# Designing a minibinder against ArsN2

The target was the arsenic resistance N-acetyltransferase ArsN2 from an unclassified Pseudoxanthomonas.

Target sequence: MTTIRFATEDDLPHLLALLKQSSLPTEDLVDADVAFLVADSDGTMAGVIGLQSFGTDALLRSLAVAADHRGQGLARRLVAELEAAARRRGIDTVYLLTQTAERFFLLQGFEALPRHEAPATLQASAEFRSLCPASAVCMRKRLTRSVA

Starting binder sequence: MSRDSAPENSPEAAERFLRSRGYGSENVRAFLRFLDERNIYLRRFRQEDGSFVYVVFRRRDGFANLFGAFDTEEAALEALLRRVRRELPGFKPQ

Modelled complex:
């Protein structure tokens, strides 16, 4: 049984290990205040995804699935849960930068856009300024409101 | 995976660090108040290889938002100092 929940402080060592195994940044977050969702598979951390809010916009970052849990649709589940969490927090639009997963995110309903068209607050973020290569594709998804 | 029981924010460690950077008692109190008001914590965790990692996070409604992870307490305190100086422009050494 795999459940997806927000990380607690006791999850932090395992979360950090998974990010490092996936070659994802862990030191830039001092400026970020990133809320993580974790996929807990019977006490084993199978995946993580980060949500960084900028007003009503958010950055999806740090999606990783443990090697022995790949091929089970877990990345799709993590994205869906992040979108649900974002809606509950009043987020209208989720952005991301990707070098290798554009098709995956297209299937989740994201669309590509020029980086300079992203909000100024996101363009000032460490992800946009330095952590992701200039060749990474910027994508966004406008979230539908669940309650009027 | 086991983890060591870890102390939360050490006022003594923060004071020693800040004084080494030229900050005085008023600064130390402001630094600690900044962390407390924002629920920001520095905690040491033991990794599987026996080494330690120092993690800065925000505690909110039982959950943790990650700010960063560092190999030493000093590196973590340096990162926190940068955040405090950015958010409190009047926070300057004596």
């Amino acid at each position: 049984m795999t459940t997806i929940r927000f990380a607690t402080e006791d999850d932090l060592p395992h979360l950090l290990a998974l990010l490092k195994q996936s070659s994802l940044p862990t030191e830039d977050l001092v400026d970020a205040d990133v809320a993580f969702l974790v996929a807990d598979s019977d006490g084993t951390m199978a995946g993580v995804i980060g949500l960084q809010s900028f007003g009503t916009d958010a950055l999806l970052r740090s999606l990783a699935v443990a090697a022995d849990h790949r091929g089970q649709g877990l990345a799709r589940r993590l994205v869906a849960e992040l979108e649900a969490a974002a809606r509950r927090r009043g987020i209208d639009t989720v952005y991301l930068l990707t070098q290798t997963a554009e098709r995956f995110f297209l299937l989740q309903g994201f669309e590509a856009l020029p980086r300079h068209e992203a909000p100024a607050t996101l363009q000032a973020s460490a992800e946009f300024r330095s952590l992701c290569p200039a060749s990474a594709v910027c994508m966004r998804k406008r979230l539908t409101r669940s309650v009027a | 995976m086991s983890r060591d029981s870890a102390p939360e924010n050490s006022p003594e460690a923060a004071e020693r660090f800040l004084r080494s950077r030229g900050y005085g008692s008023e600064n130390v109190r402001a630094f600690l108040r900044f962390l407390d008001e924002r629920n920001i914590y520095l905690r040491r965790f033991r990794q599987e290889d026996g080494s330690f990692v120092y993690v800065v996070f925000r505690r909110r409604d039982g959950f943790a938002n990650l700010f960063g992870a560092f190999d030493t307490e000093e590196a973590a305190l340096e990162a926190l100092l940068r955040r405090v100086r950015r958010e409190l422009p009047g926070f300057k050494p004596q």

All structures and effects on binding described here are a prediction model's estimates, not measurements.

1. The first step was F67L. Binder Phe67, on the third strand, lay against target Leu29 and Asp33. Our model suggested that the mutation enhanced recognition of the target, and this variant became the working design. Leu67 kept only the Asp33 contact, and binder Ala64 lost target Leu12, so the contacts did not explain the gain.

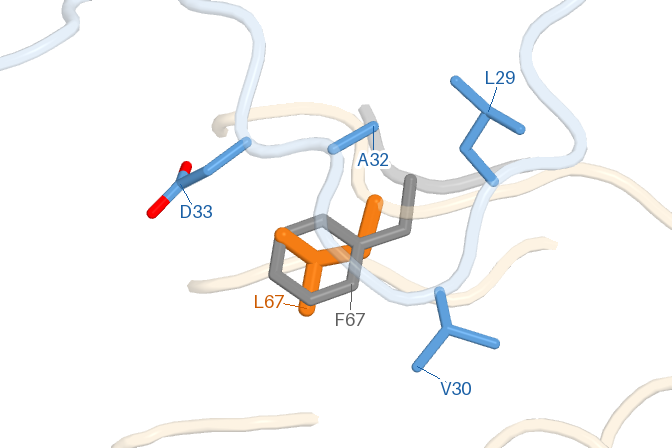
F67L beside target Leu29, Val30, Ala32 and Asp33, with the old side chain gray, the new one orange and target residues blue. Only one of the repeated predictions is pictured each time, with dashes for its possible hydrogen bonds; a bond that most other predictions lack is treated as absent in the text.

2. Y41R/F63R replaced binder Tyr41, which had no lasting target contact, and Phe63, which touched target Phe6. With this pair, affinity was predicted to hold about steady, and the working design stayed unchanged. Arg63 still reached Phe6 but sat near target Arg89, while binder Leu66 gained target Leu16. Added packing and charge repulsion may have cancelled.

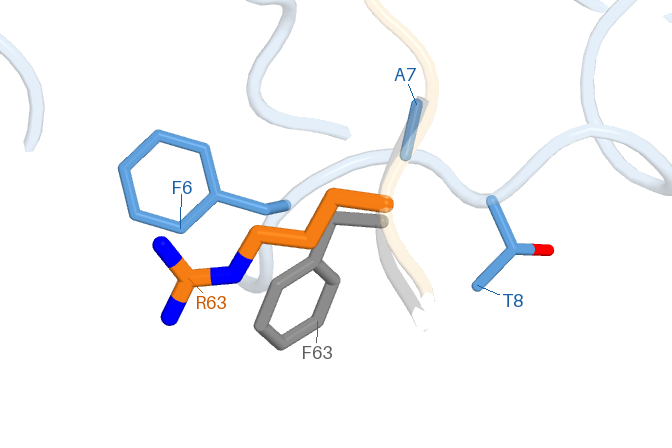
F63R with target Phe6, Ala7 and Thr8.

3. Q47M/F63M changed binder Gln47, a first-strand residue without a persistent target partner, and Phe63, the neighbor of target Phe6. The predicted call was better, and both mutations were carried forward. Met63 preserved the Phe6 contact, and Met47 reached Pro13 and Ala17 on a target helix. This wider nonpolar patch was a plausible cause, although neither mutation was tested alone.

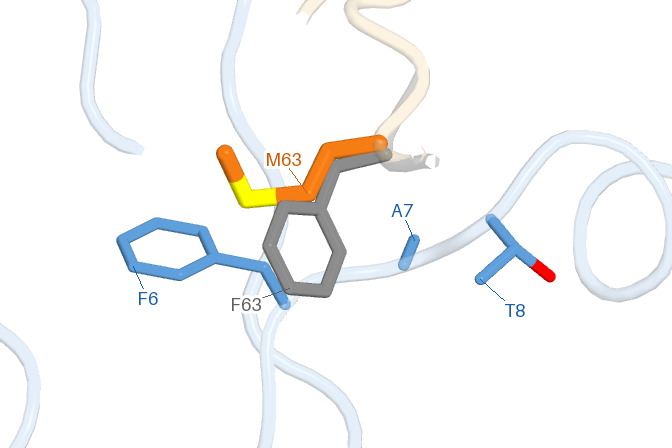
F63M with target Phe6, Ala7 and Thr8.

4. F52Y added a hydroxyl to binder Phe52, a second-strand residue with no regular target contact. The variant was expected to bind about as well as the working design and was not kept. Tyr52 also stayed off the interface, which probably left the hydroxyl nothing to contribute.

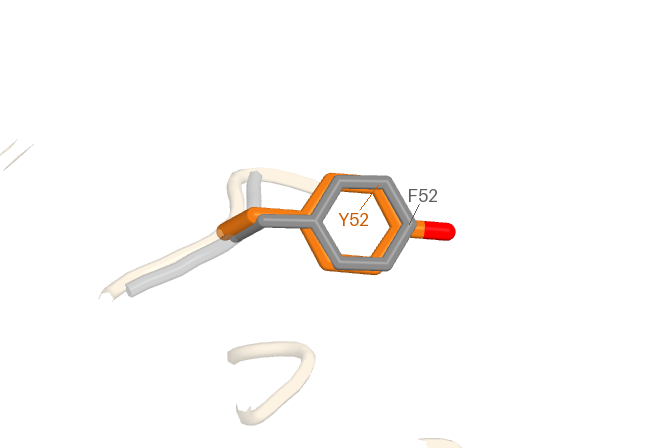
F52Y, with no target residue close enough to be drawn.

5. D61P/A64V altered binder Asp61, in a loop off the interface, and Ala64, which touched target Thr8 and Glu9 and shared a backbone hydrogen bond with Ala7. Our model suggested improved recognition, and both mutations joined the working design. Val64 kept those interactions and added target Leu12, while binder Phe45, Val55 and Val56 gained target Leu12, Leu16 and Leu29, respectively. Valine may have filled a gap, and Pro61, still without a partner, may have stiffened the loop; their shares were not separated.

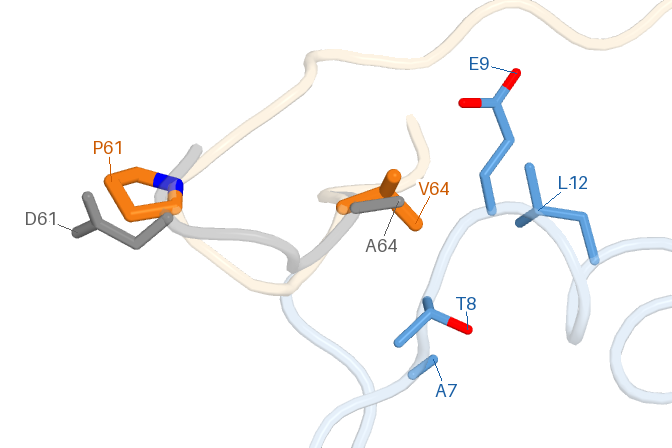
A64V and D61P with target Ala7, Thr8, Glu9 and Leu12.

6. Next came N65F/R83E. Binder Asn65 hydrogen-bonded to target Asp33 and lay along Val34 and Ala35, while Arg83, on the binder's third helix, bonded to the target backbone at Leu29 and Ala32. With both mutations, affinity was predicted to fall sharply, and they were dropped. Phe65 touched target Asp33, Ala35 and Arg89, and Glu83 touched Leu29, but the hydrogen bonds were gone. Neither new side chain could donate one, which likely mattered on this acidic loop.

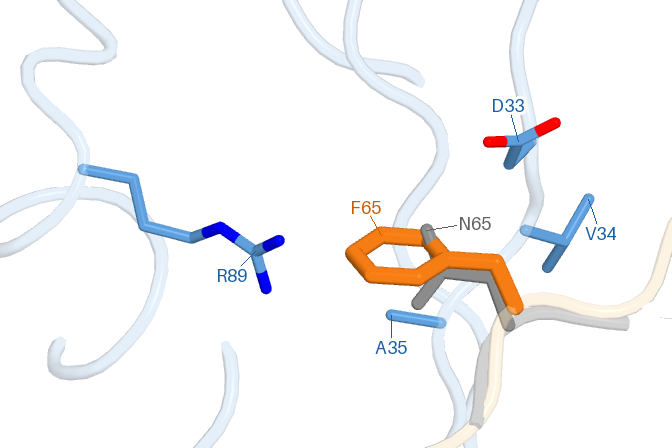
N65F with target Asp33, Val34, Ala35 and Arg89.

7. M63R/L67P replaced binder Met63, by now against target Phe6 and Ala35, and Leu67, now against target Leu29 and Asp33. The computed call was far worse, so neither was kept. Arg63 sat near target Arg89, and Pro67 traded leucine's packing for contact with target Val30 and backbone hydrogen bonds to Leu29 and Val30. Since Arg63 had been tolerated in step 2, distortion of the strand by proline was the likelier cause.

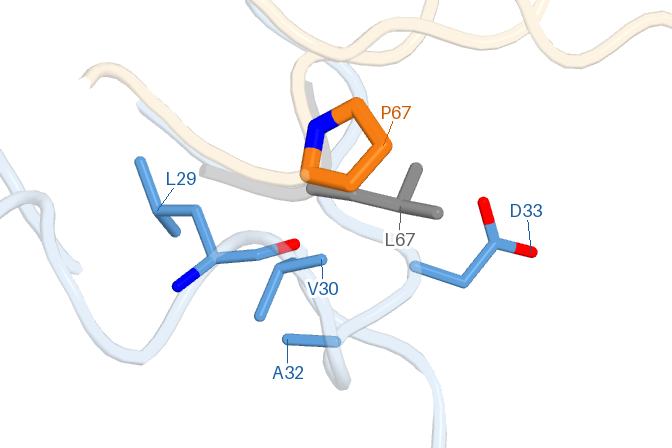
L67P with target Leu29, Val30, Ala32 and Asp33.

8. F57W/L66K changed binder Phe57, which rested on target Glu9 and Leu12, and Leu66, which met target Phe36 and paired its backbone with Val34. The variant was expected to bind far less tightly than the working design and was discarded. The model could not place it reliably, leaving no contacts to interpret. An oversized ring or a charge in nonpolar surroundings could have been responsible.

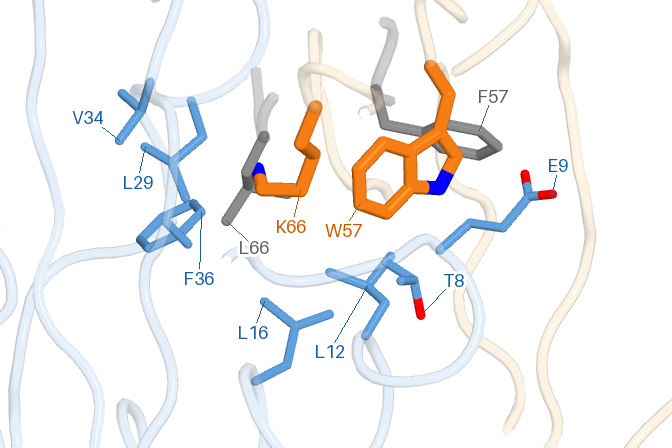
L66K and F57W with target Thr8, Glu9, Leu12, Leu16, Leu29, Val34 and Phe36.

9. L66P changed only binder Leu66, the partner of target Val34 and Phe36. Our model suggested that it greatly hindered recognition, and leucine stayed. Pro66 touched target Leu12, Leu16 and Phe36, but its backbone bond to Val34 vanished and the binder shifted. Proline lacks an amide hydrogen, and nonpolar contact apparently could not make up for the lost pairing.

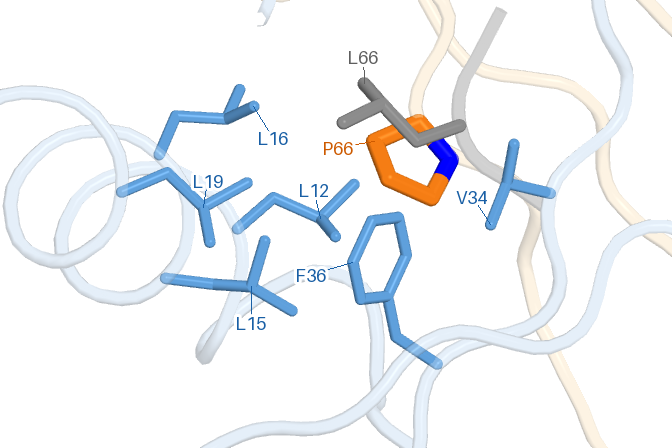
L66P with target Leu12, Leu15, Leu16, Leu19, Val34 and Phe36.

10. F45E/F57A replaced two binder rings: Phe45, over target Leu12 and Pro13, and Phe57, over target Glu9 and Leu12. With this pair, modelled affinity fell steeply, and it was set aside. Glu45 only grazed Pro13, Ala57 scarcely reached Leu12, and binder Val53 and Val55 lost target Leu16. Together the rings probably formed much of the hydrophobic cover for the target helix.

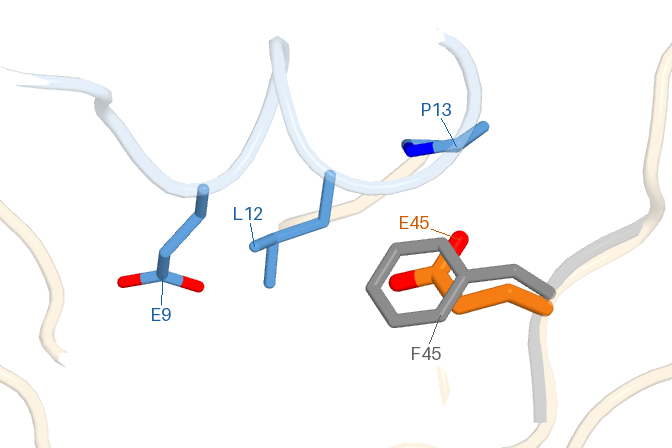
F45E with target Glu9, Leu12 and Pro13.

11. M63W enlarged binder Met63, which contacted target Phe6 and Ala35. The predicted call was worse, and methionine was retained. Trp63 kept Phe6 but lost Ala35, and binder Arg83 lost its bonds to the target backbone. A flexible chain may have fitted this site better than a bulky, rigid indole.

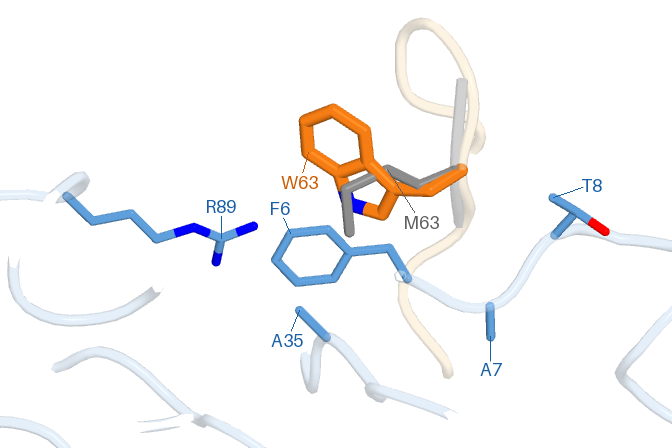
M63W with target Phe6, Ala7, Thr8, Ala35 and Arg89.

12. V64A/L67M changed binder Val64, against target Thr8, Glu9 and Leu12, and Leu67, against target Leu29 and Asp33. The variant was expected to bind less tightly than the working design and was not adopted. Ala64 kept its backbone bond to target Ala7 but lost Leu12, and Met67 merely brushed the target loop. This agreed with a space-filling role for valine, though either mutation could have contributed.

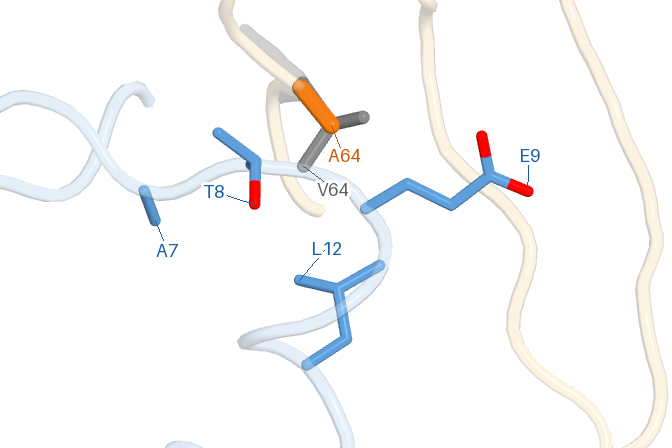
V64A with target Ala7, Thr8, Glu9 and Leu12.

13. F45Y/R83K altered binder Phe45, on target Leu12 and Pro13, and Arg83, bonded to the target backbone at Leu29 and Ala32. Our model suggested weaker recognition, and the working design stood. Tyr45 kept both contacts, whereas Lys83 held none and binder Arg86 lost its bond to target Val30. Lysine perhaps could not bridge backbone carbonyls as arginine did, although a cost from the tyrosine hydroxyl remained possible.

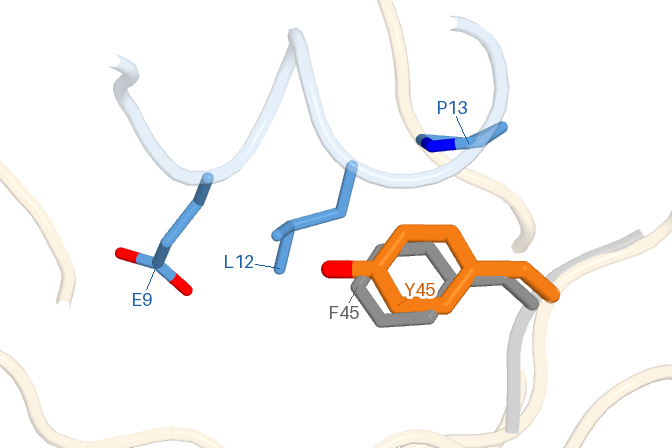
F45Y with target Glu9, Leu12 and Pro13.

14. L66R again replaced the binder leucine that met target Val34 and Phe36. With arginine there, affinity was predicted to drop greatly, and the mutation was rejected. Arg66 preserved both the backbone bond and the Phe36 contact but brought its charge near target Arg61. Backbone pairing thus seemed insufficient: the site probably also needed an uncharged, nonpolar side chain.

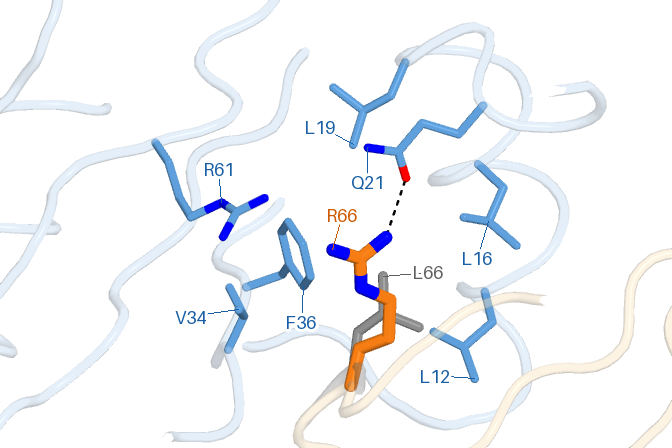
L66R with target Leu12, Leu16, Leu19, Gln21, Val34, Phe36 and Arg61.

15. R59Q/R86F replaced binder Arg59, salt-bridged to target Glu9, and Arg86, which touched target Val30 and bonded to its backbone. The computed call was no real difference, so both arginines stayed. Gln59 hardly reached Glu9, and Phe86 had no lasting partner. The lost interactions were apparently dispensable, perhaps because water competed for them and binder Arg43 also paired with Glu9.

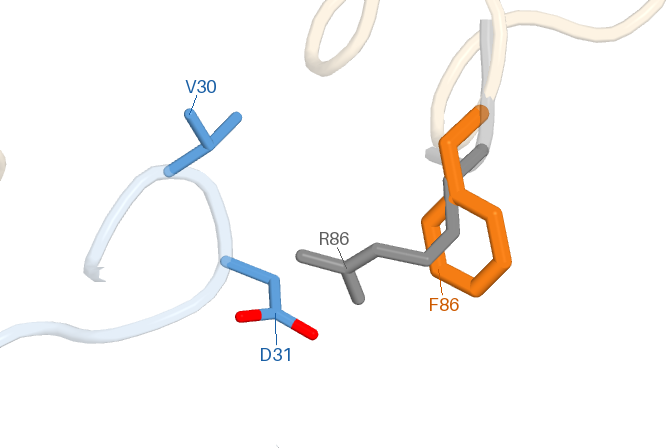
R86F with target Val30 and Asp31.

16. F57D/G62A changed binder Phe57, on target Glu9 and Leu12, and the loop residue Gly62, which skimmed target Thr8. The variant was expected to bind far less tightly than the working design and was left behind. Ala62 skimmed Thr8 too, while Asp57 kept only Leu12, and several binder contacts with target Leu29 disappeared. A carboxylate beside a leucine and near a glutamate was the likelier problem, though losing glycine may also have strained the loop.

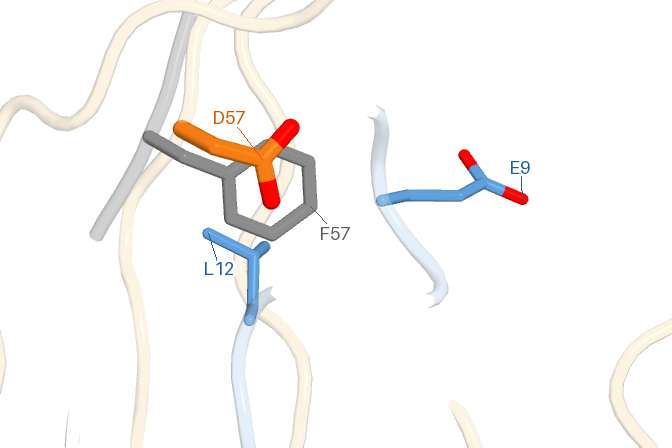
F57D with target Glu9 and Leu12.

17. N65R/F70A replaced binder Asn65, the hydrogen-bond partner of target Asp33, and Phe70, which lay against target Glu27 and Leu29. Our model suggested that the pair hindered recognition, and it was not kept. Arg65 formed a salt bridge with Asp33 but approached target Arg89, and Ala70 lost the ring's contacts. The new bridge seemingly could not offset the repulsion, the lost packing or both.

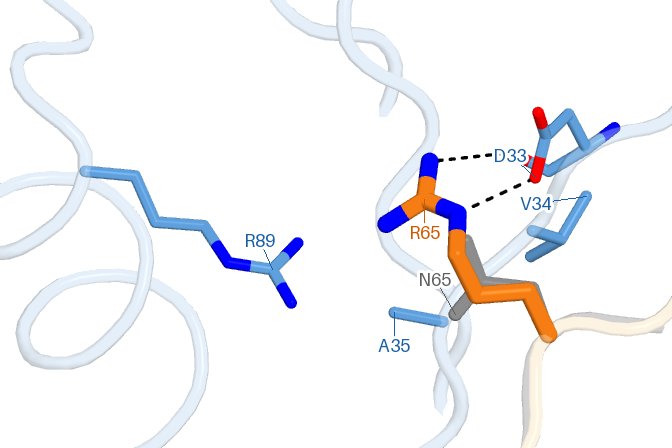
N65R with target Asp33, Val34, Ala35 and Arg89.

The best design overall came from step 5. It carried Q47M/D61P/F63M/A64V/F67L, had a confidently modelled interface and was predicted to bind far better than the start.

Final binder sequence: MSRDSAPENSPEAAERFLRSRGYGSENVRAFLRFLDERNIYLRRFRMEDGSFVYVVFRRRPGMVNLLGAFDTEEAALEALLRRVRRELPGFKPQ

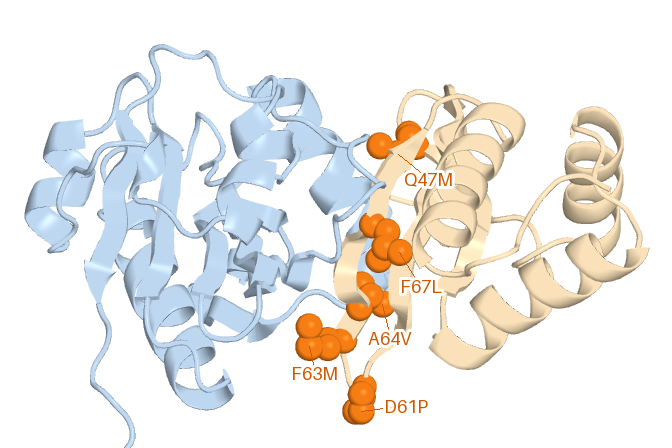
The whole final complex, with the target pale blue, the binder pale orange and the side chains that differ from the start as orange spheres.

The predictions favored a binder whose third strand paired with the target backbone, through positions 64 and 66 to target Ala7 and Val34. They also favored hydrophobic cover for target Leu12, Pro13, Leu16 and Ala17, supplied by binder Phe45, Met47, Val53, Val55, Phe57 and Val64. Binder position 63 did best with methionine, and positions 66 and 67 with leucine. Along the target's acidic loop, the preferred designs kept the binder's hydrogen-bond donors Asn65 and Arg83 and the ring of Phe70, whereas Arg59 and Arg86 appeared replaceable. Many of these preferences rested on paired mutations. The changes to avoid in the binder were proline in the third strand, charge at 45, 57 or 66, tryptophan at 63, and trimming the interface rings to alanine.